The target is a YugN-like family protein from Thermobacillus, or possibly one domain of it, and the binder is a nanobody. The site spans a strand, the helix after it, a nearby loop and the C-terminal end, with several acidic side chains on offer.

Target sequence: MIIEQSGLNGMTSDLAHLDESAEKLGFVRWQWEYNRATYDLKLEDRSNGDEYFLRISTRAVEGKLESPDAILSIESVYIGKATFPHGLDYESPIPEPILNTAKQRLNELKTLLS

Starting nanobody: QVQLQESGGGLVQPGGSLRLSCAASGRTSSSYRMSWFRQAPGKEREFVAVASRISGKTFYADSVQGRFTVSRDDAKNTVYLQMNSLKPEDTAVYYCAILRINRRGIVERYWGQGTQVTVSS

Structure prediction before any mutation:
């Protein structure tokens, strides 16, 4: 599921500030290309043990991702159901409590980055 | 606007120490991050250190880790760079930088004038 109205798309931050702000909210950064990284937040449905990942996709627009001075742009925000072993299912419904928690975390991140 | 004034550069022997200062004036806010960069002759400007205004956490380039220490005096809007165990390869113009987020959420970088550090026998 794409979260199109997150208010984060197109915002930029230096890597150090984005890492710190995202970590404060429980996100973990994953780097899988020289110029792309995602910030992932695991959300658990305690009623059945299902796991969801809120994913913020970023691209370096200045500098290198190994340096805290890199400038990253937020490109998109997704939420999906975790699948074995490492996939995300974007087609399964997102429970309303999970989606509400995700949106709250996104608003908090926007505030920290502003 | 924001203005940056760097000081504390000079000539020092290898193994010596210097302390750089950067004072910010004008509009300062929690959105600004104060950092140090340097540019050696014939090289591109490179990141050195940053202090987070939010958490107080610090980050360093690998080449200076364990030798340089960044600190802040928030009452004076000043950031410091303590440089110890200086090496000839640390010779550069050292720049203070501020990061500002505009109303569109886009980071803009502002530079000071620089201060020369020379490490030589």
């Amino acid at each position: 599921m794409i979260i199109e109205q997150s208010g984060l798309n197109g915002m930029t931050s230096d890597l150090a500030h984005l890492d710190e702000s995202a970590e404060k909210l429980g996100f973990v950064r994953w780097q899988w290309e020289y110029n792309r990284a995602t910030y992932d937040l695991k959300l658990e449905d305690r009623s059945n043990g299902d796991e969801y990942f809120l994913r913020i996709s970023t691209r370096a627009v200045e500098g290198k991702l190994e340096s805290p001075d890199a400038i990253l742009s937020i490109e998109s925000v997704y939420i999906g159901k975790a699948t074995f072993p490492h996939g995300l299912d974007y087609e399964s419904p997102i429970p309303e409590p999970i989606l509400n928690t995700a949106k709250q975390r996104l608003n908090e991140l926007k505030t920290l980055l502003s | 606007q924001v203005q940056l004034q760097e000081s504390g550069g000079g000539l020092v022997q290898p193994g010596g120490s210097l302390r750089l200062s950067c004072a910010a004036s004008g509009r300062t806010s929690s959105s600004y991050r104060m950092s140090w960069f340097r540019q050696a002759p014939g090289k591109e400007r490179e990141f050195v250190a940053v202090a987070s205004r939010i958490s107080g956490k610090t980050f360093y380039a690998d080449s200076v880790q364990g030798r340089f220490t960044v600190s802040r005096d928030d009452a004076k809007n000043t950031v410091y760079l303590q440089m110890n165990s200086l090496k000839p390869e640390d010779t550069a113009v050292y720049y203070c930088a501020i990061l500002r987020i505009n109303r569109r959420g886009i980071v803009e970088r502002y530079w000071g004038q620089g201060t020369q550090v020379t490490v030589s026998s």

Numbering runs sequentially along each chain, without an antibody scheme. All structures and outcomes here are computed; none is measured. Each mutant is compared with the parent, the best design so far.

What does asparagine do in place of Ser31, a CDR1 residue with no steady hold on the target? The ranking is essentially unchanged. Asn31 rests against the target's Ser114 and hydrogen-bonds to its backbone, and other contacts appear, but framework Phe37 loses target Asp69. Gains and losses may cancel.

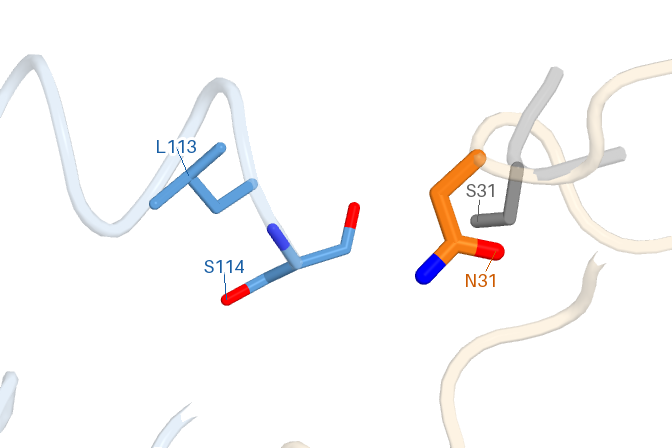
Asparagine (orange) in place of Ser31 (gray), with target Leu113 and Ser114 (blue). Each close-up shows one of several predicted models, with close polar atoms joined by dashes; the text follows the consensus of the predictions, so the two can differ.

How does proline fare in place of Arg109, which hydrogen-bonds from CDR3 to the backbone of target Asp69? It ranks far worse, and no reliable complex emerges. Proline removes a long, positive side chain from an acidic neighborhood and constrains the backbone; either could be responsible.

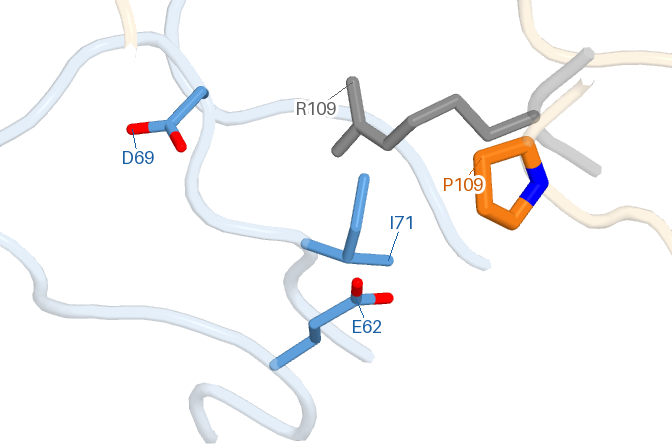
Proline in place of Arg109, laid onto the parent's pose, with target Glu62, Asp69 and Ile71.

What about phenylalanine in place of Ile101, the CDR3 residue lying against target Ser114? The mutant ranks lower, and its placement becomes uncertain. The aromatic ring is probably too bulky for this spot.

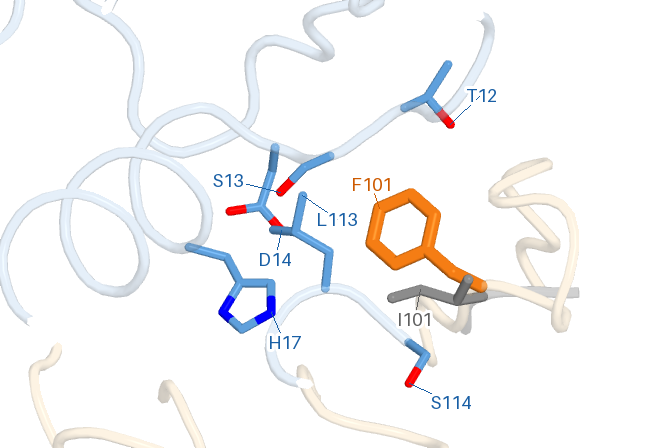
Phenylalanine in place of Ile101, with target Asp14, His17, Leu113 and Ser114.

What follows from isoleucine in place of Ser55, histidine in place of Leu99 and arginine in place of Val107? On the target, Ser55 hydrogen-bonds to Glu20, Leu99 touches Asp14, and Val107 meets Ser13 while making a backbone hydrogen bond with Thr12. The combination is predicted to be severely damaging, with no dependable docking. A hydroxyl is lost and two nonpolar side chains turn polar, but the blame cannot be divided.

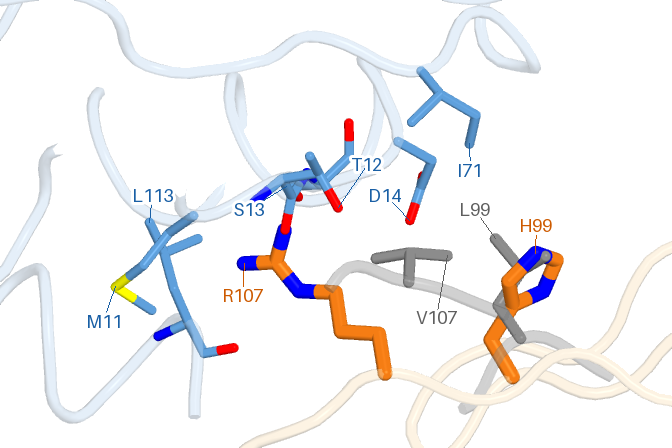
Arginine in place of Val107 and histidine in place of Leu99, laid onto the parent's pose, with target Thr12, Ser13, Asp14 and Ile71.

And valine in place of Ile101, again against target Ser114? This ranks far higher and becomes the parent. Val101 keeps that contact, while binder Val107 now nestles against target Thr12 and Ile71, and binder Ile54 against Glu20. Losing one methyl group plausibly lets the loop sit closer, which fits the result with phenylalanine.

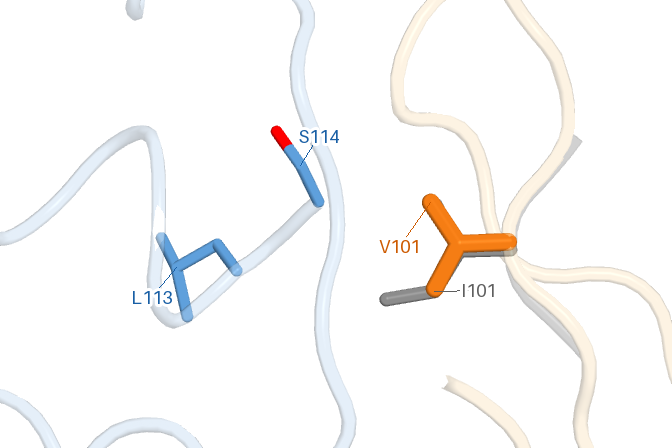
Valine in place of Ile101, with target Leu113 and Ser114.

What happens with leucine in place of Ile54, arginine in place of Lys57 and lysine in place of Glu108? In CDR2, Ile54 leans on target His17 and Glu20, and Lys57 only grazes Glu20; Glu108 has no lasting partner. The calculation favors the mutant, and all three changes carry forward. Arg57 forms salt bridges with target Glu20 and Glu23, Leu54 keeps only Glu20, and Lys108 stays free. Arginine's reach toward the acidic helix is an attractive explanation, though it is not isolated.

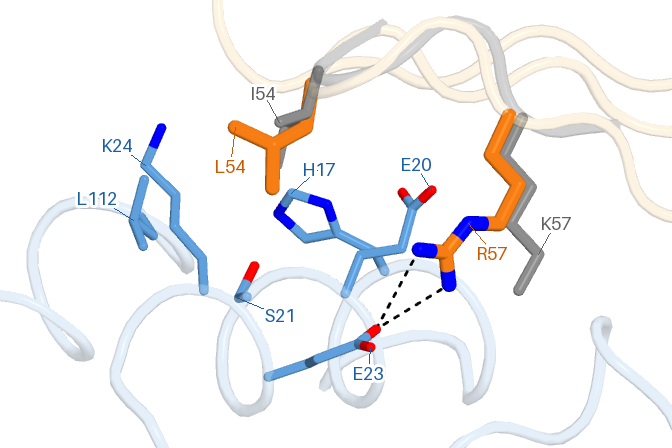
Leucine in place of Ile54 and arginine in place of Lys57, with target His17, Glu20 and Glu23.

Where do tyrosine in place of Ser31, leucine in place of Phe59 and histidine in place of Arg109 lead? Ser31 now hydrogen-bonds to the target backbone at Ser114, as Arg109 does at Asp69, and Phe59 covers target Ala16, Glu20 and Pro68. The mutant ranks much lower and finds no convincing pose. Losing the flat ring at 59 may matter, but so may either accompanying change.

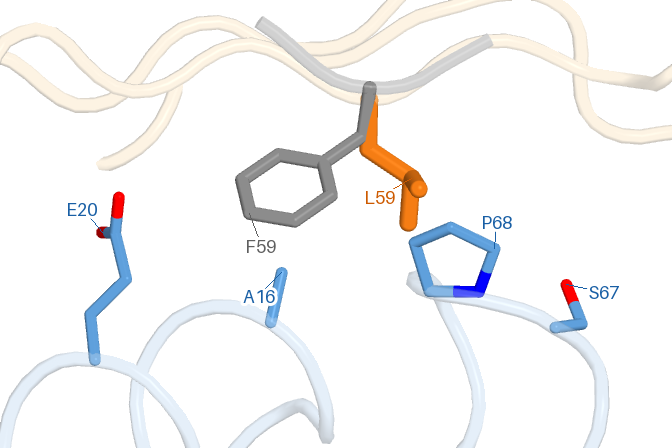
Leucine in place of Phe59, laid onto the parent's pose, with target Ala16, Glu20 and Pro68.

What of tyrosine in place of Arg33, histidine in place of Arg57 and serine in place of Val107? Arg33 engages target Asp14, His17 and Glu20, Arg57 pairs with Glu20 and Glu23, and Val107 lies along Thr12, Ser13 and Ile71. The calculation strongly disfavors this set and cannot place it with confidence. Removing two positive charges and a nonpolar anchor together is probably too much.

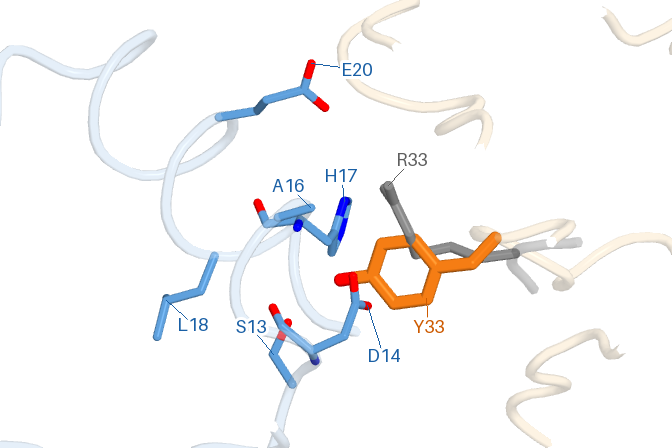
Tyrosine in place of Arg33, laid onto the parent's pose, with target Asp14, His17 and Glu20.

What is the effect of tyrosine in place of Phe59, the ring over target Ala16, Glu20 and Pro68? The modelled interface improves, and this is the new parent. Tyr59 preserves the packing and adds a hydrogen bond to Glu20. The hydroxyl is the only chemical difference, so that bond is the likely benefit.

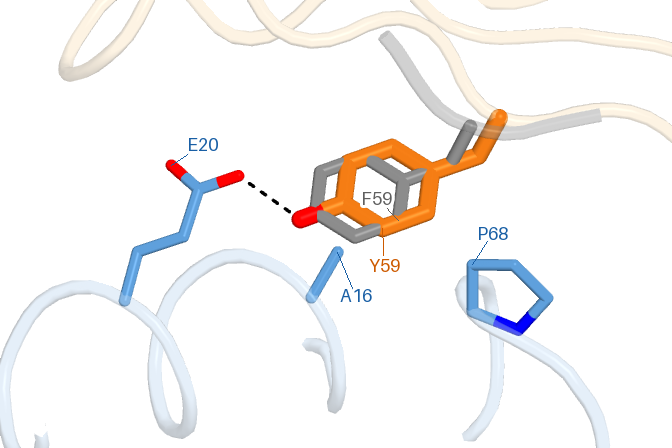
Tyrosine in place of Phe59, with target Ala16, Glu20 and Pro68.

How do tyrosine in place of Leu54, lysine in place of Arg57 and phenylalanine in place of Tyr59 fare together? Leu54 contacts target His17 and Glu20, Arg57 pairs with Glu23, and Tyr59 packs and hydrogen-bonds as just described. The modelled interface deteriorates sharply. Tyr54 reaches target Lys24 with a hydrogen bond but leaves Glu20, Lys57 loses the salt bridge, and Phe59 keeps only Ala16 and Pro68. The looser grip on the helix glutamates probably outweighs the new bond.

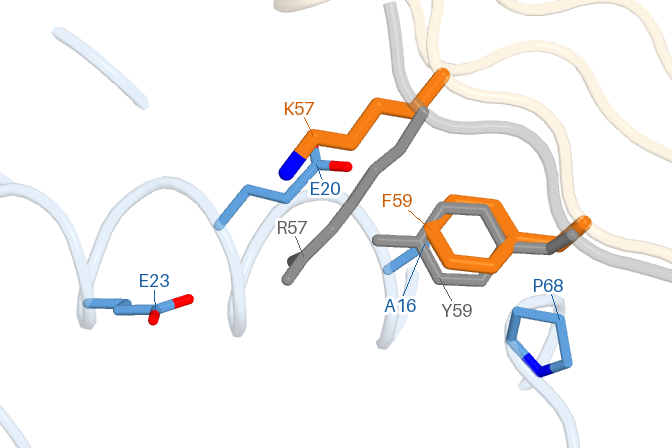
Phenylalanine in place of Tyr59 and lysine in place of Arg57, with target Ala16, Glu20, Glu23 and Pro68.

What comes of valine in place of Tyr32, tryptophan in place of Tyr59 and glutamine in place of Arg109? Tyr32 brushes target His17, Tyr59 sits on Ala16, Glu20 and Pro68, and Arg109 bonds to the Asp69 backbone. This mutant ranks far worse, with no trustworthy arrangement. Tryptophan may be oversized and glutamine lacks the charge, but neither is tested alone.

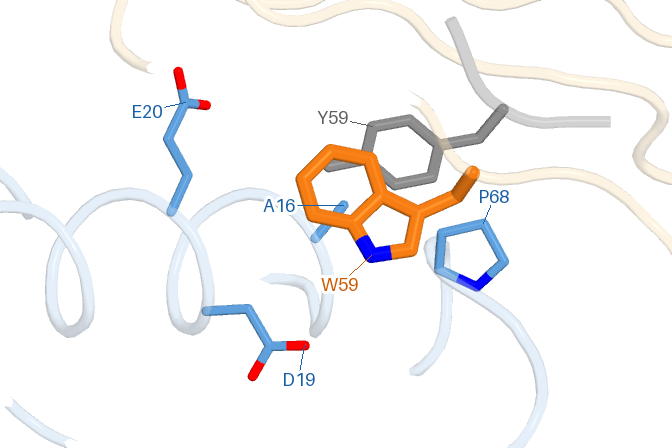
Tryptophan in place of Tyr59, with target Ala16, Glu20 and Pro68.

What does phenylalanine do in place of Leu99, which touches target Asp14 and Ile71? It is predicted to be very damaging. Phe99 retains Asp14 but loses Ile71, and a new salt bridge from binder Arg109 to target Asp69 does not compensate. The rigid ring probably fits less well than branched leucine, though the contacts alone hardly explain so large a drop.

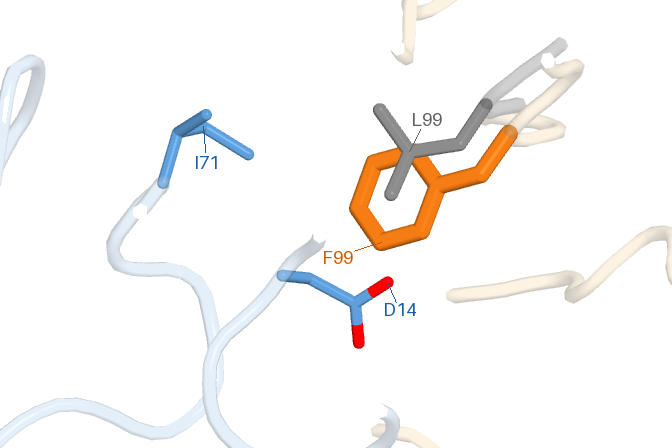
Phenylalanine in place of Leu99, with target Asp14 and Ile71.

What about histidine in place of Ile106, which skims target Gly10 and Thr12? The change is predicted to be tolerated, and the parent stays. His106 hydrogen-bonds to the Gly10 backbone, but a bond at the rim, competing with water, may be worth little.

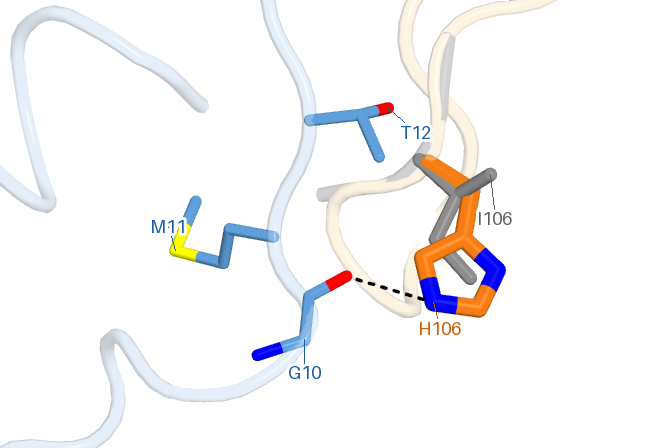
Histidine in place of Ile106, with target Gly10, Met11 and Thr12.

And lysine in place of Arg109, the partner of the target's Asp69 backbone? It ranks about level, so arginine remains. Lys109 trades that bond for a salt bridge with target Glu62, while binder Leu99 and Val107 lose some packing. A long, positive side chain seems to matter more than the particular bond.

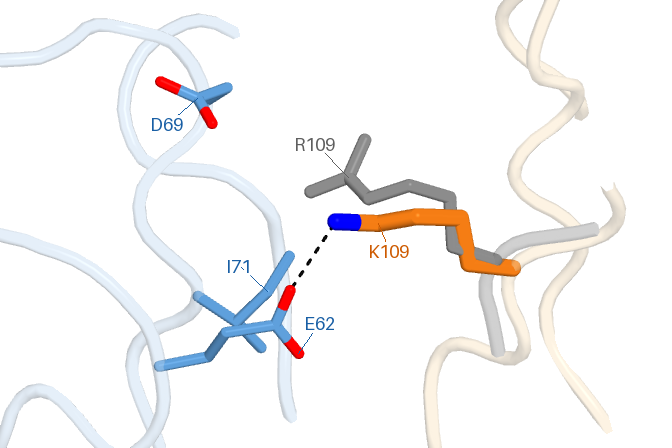
Lysine in place of Arg109, with target Glu62, Asp69 and Ile71.

What happens with asparagine in place of Arg33, which touches target His17 and forms a salt bridge with Asp14? The ranking hardly moves, and the change is not kept. Asn33 hydrogen-bonds to Asp14, and binder Val50 picks up target Pro68. A neutral hydrogen-bond donor can apparently stand in for the charge.

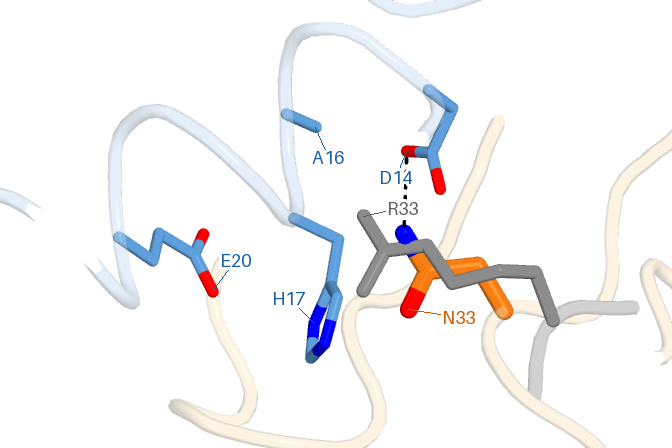
Asparagine in place of Arg33, with target Asp14, His17 and Glu20.

What results from proline in place of Arg57, threonine in place of Tyr59 and serine in place of Ile106? Arg57 holds target Glu23, Tyr59 covers Ala16, Glu20 and Pro68, and Ile106 has only glancing contact with Gly10 and Thr12. The mutant ranks far lower and has no settled pose. Losing both the salt bridge and the ring is the likely cause, though the changes cannot be separated.

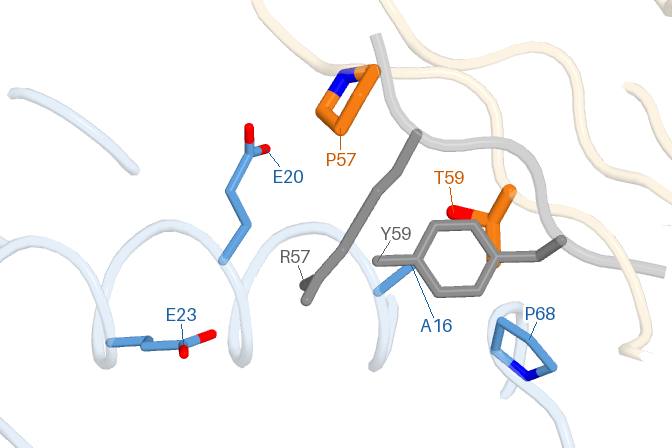
Threonine in place of Tyr59 and proline in place of Arg57, laid onto the parent's pose, with target Ala16, Glu20, Glu23 and Pro68.

What do isoleucine in place of Thr28, asparagine in place of Ser31 and histidine in place of Ile106 do together? Neither Thr28 nor Ser31 has a stable contact in this parent, and Ile106 just reaches target Gly10 and Thr12. The set is predicted to be advantageous and is kept. Asn31 rests on target Ser114 and hydrogen-bonds to the backbone of Leu112 and Ser114, His106 bonds to the Gly10 backbone, and Ile28 stays clear. Asn31 and His106 were each neutral alone, Asn31 on an earlier parent, so small gains may add up, although Ile28 could also contribute.

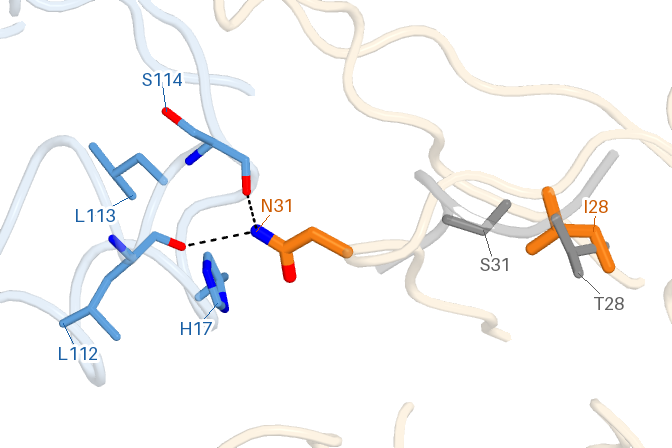
Asparagine in place of Ser31 and isoleucine in place of Thr28, with the old binder laid onto the new pose, beside target Leu112, Leu113 and Ser114.

That mutant is the best overall, ranking far above the start with a confidently predicted interface. It carries Ile28, Asn31, Leu54, Arg57, Tyr59, Val101, His106 and Lys108.

Final nanobody: QVQLQESGGGLVQPGGSLRLSCAASGRISSNYRMSWFRQAPGKEREFVAVASRLSGRTYYADSVQGRFTVSRDDAKNTVYLQMNSLKPEDTAVYYCAILRVNRRGHVKRYWGQGTQVTVSS

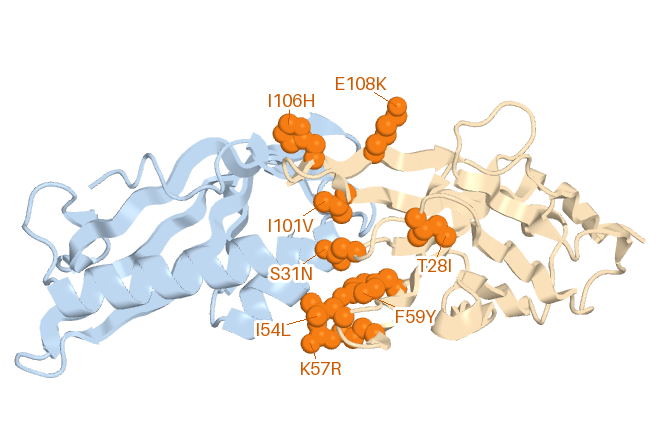
The final complex, with the target pale blue, the binder pale orange and side chains that differ from the start as orange spheres.

So what does this target want? Along its acidic helix, the predictions favor binder Tyr59 lying over Ala16 and Pro68 and bonding to Glu20, supported by Ser52 and Ser55, with Arg57 reaching Glu23. Framework Phe37 and Phe47 cover the target loop around Asp69. In CDR3 they favor compact aliphatic side chains, Leu99, Val101 and Val107, while the backbone of Gly105 pairs with that of target Thr12.

The calculation accepts arginine or asparagine at binder position 33, facing target Asp14, and arginine or lysine at 109. Polar residues at 31 and 106 can catch exposed target backbone, with a predicted benefit seen only in combination. It disfavors phenylalanine at 99 or 101, proline at 109, and combinations that strip away the hold on the helix glutamates.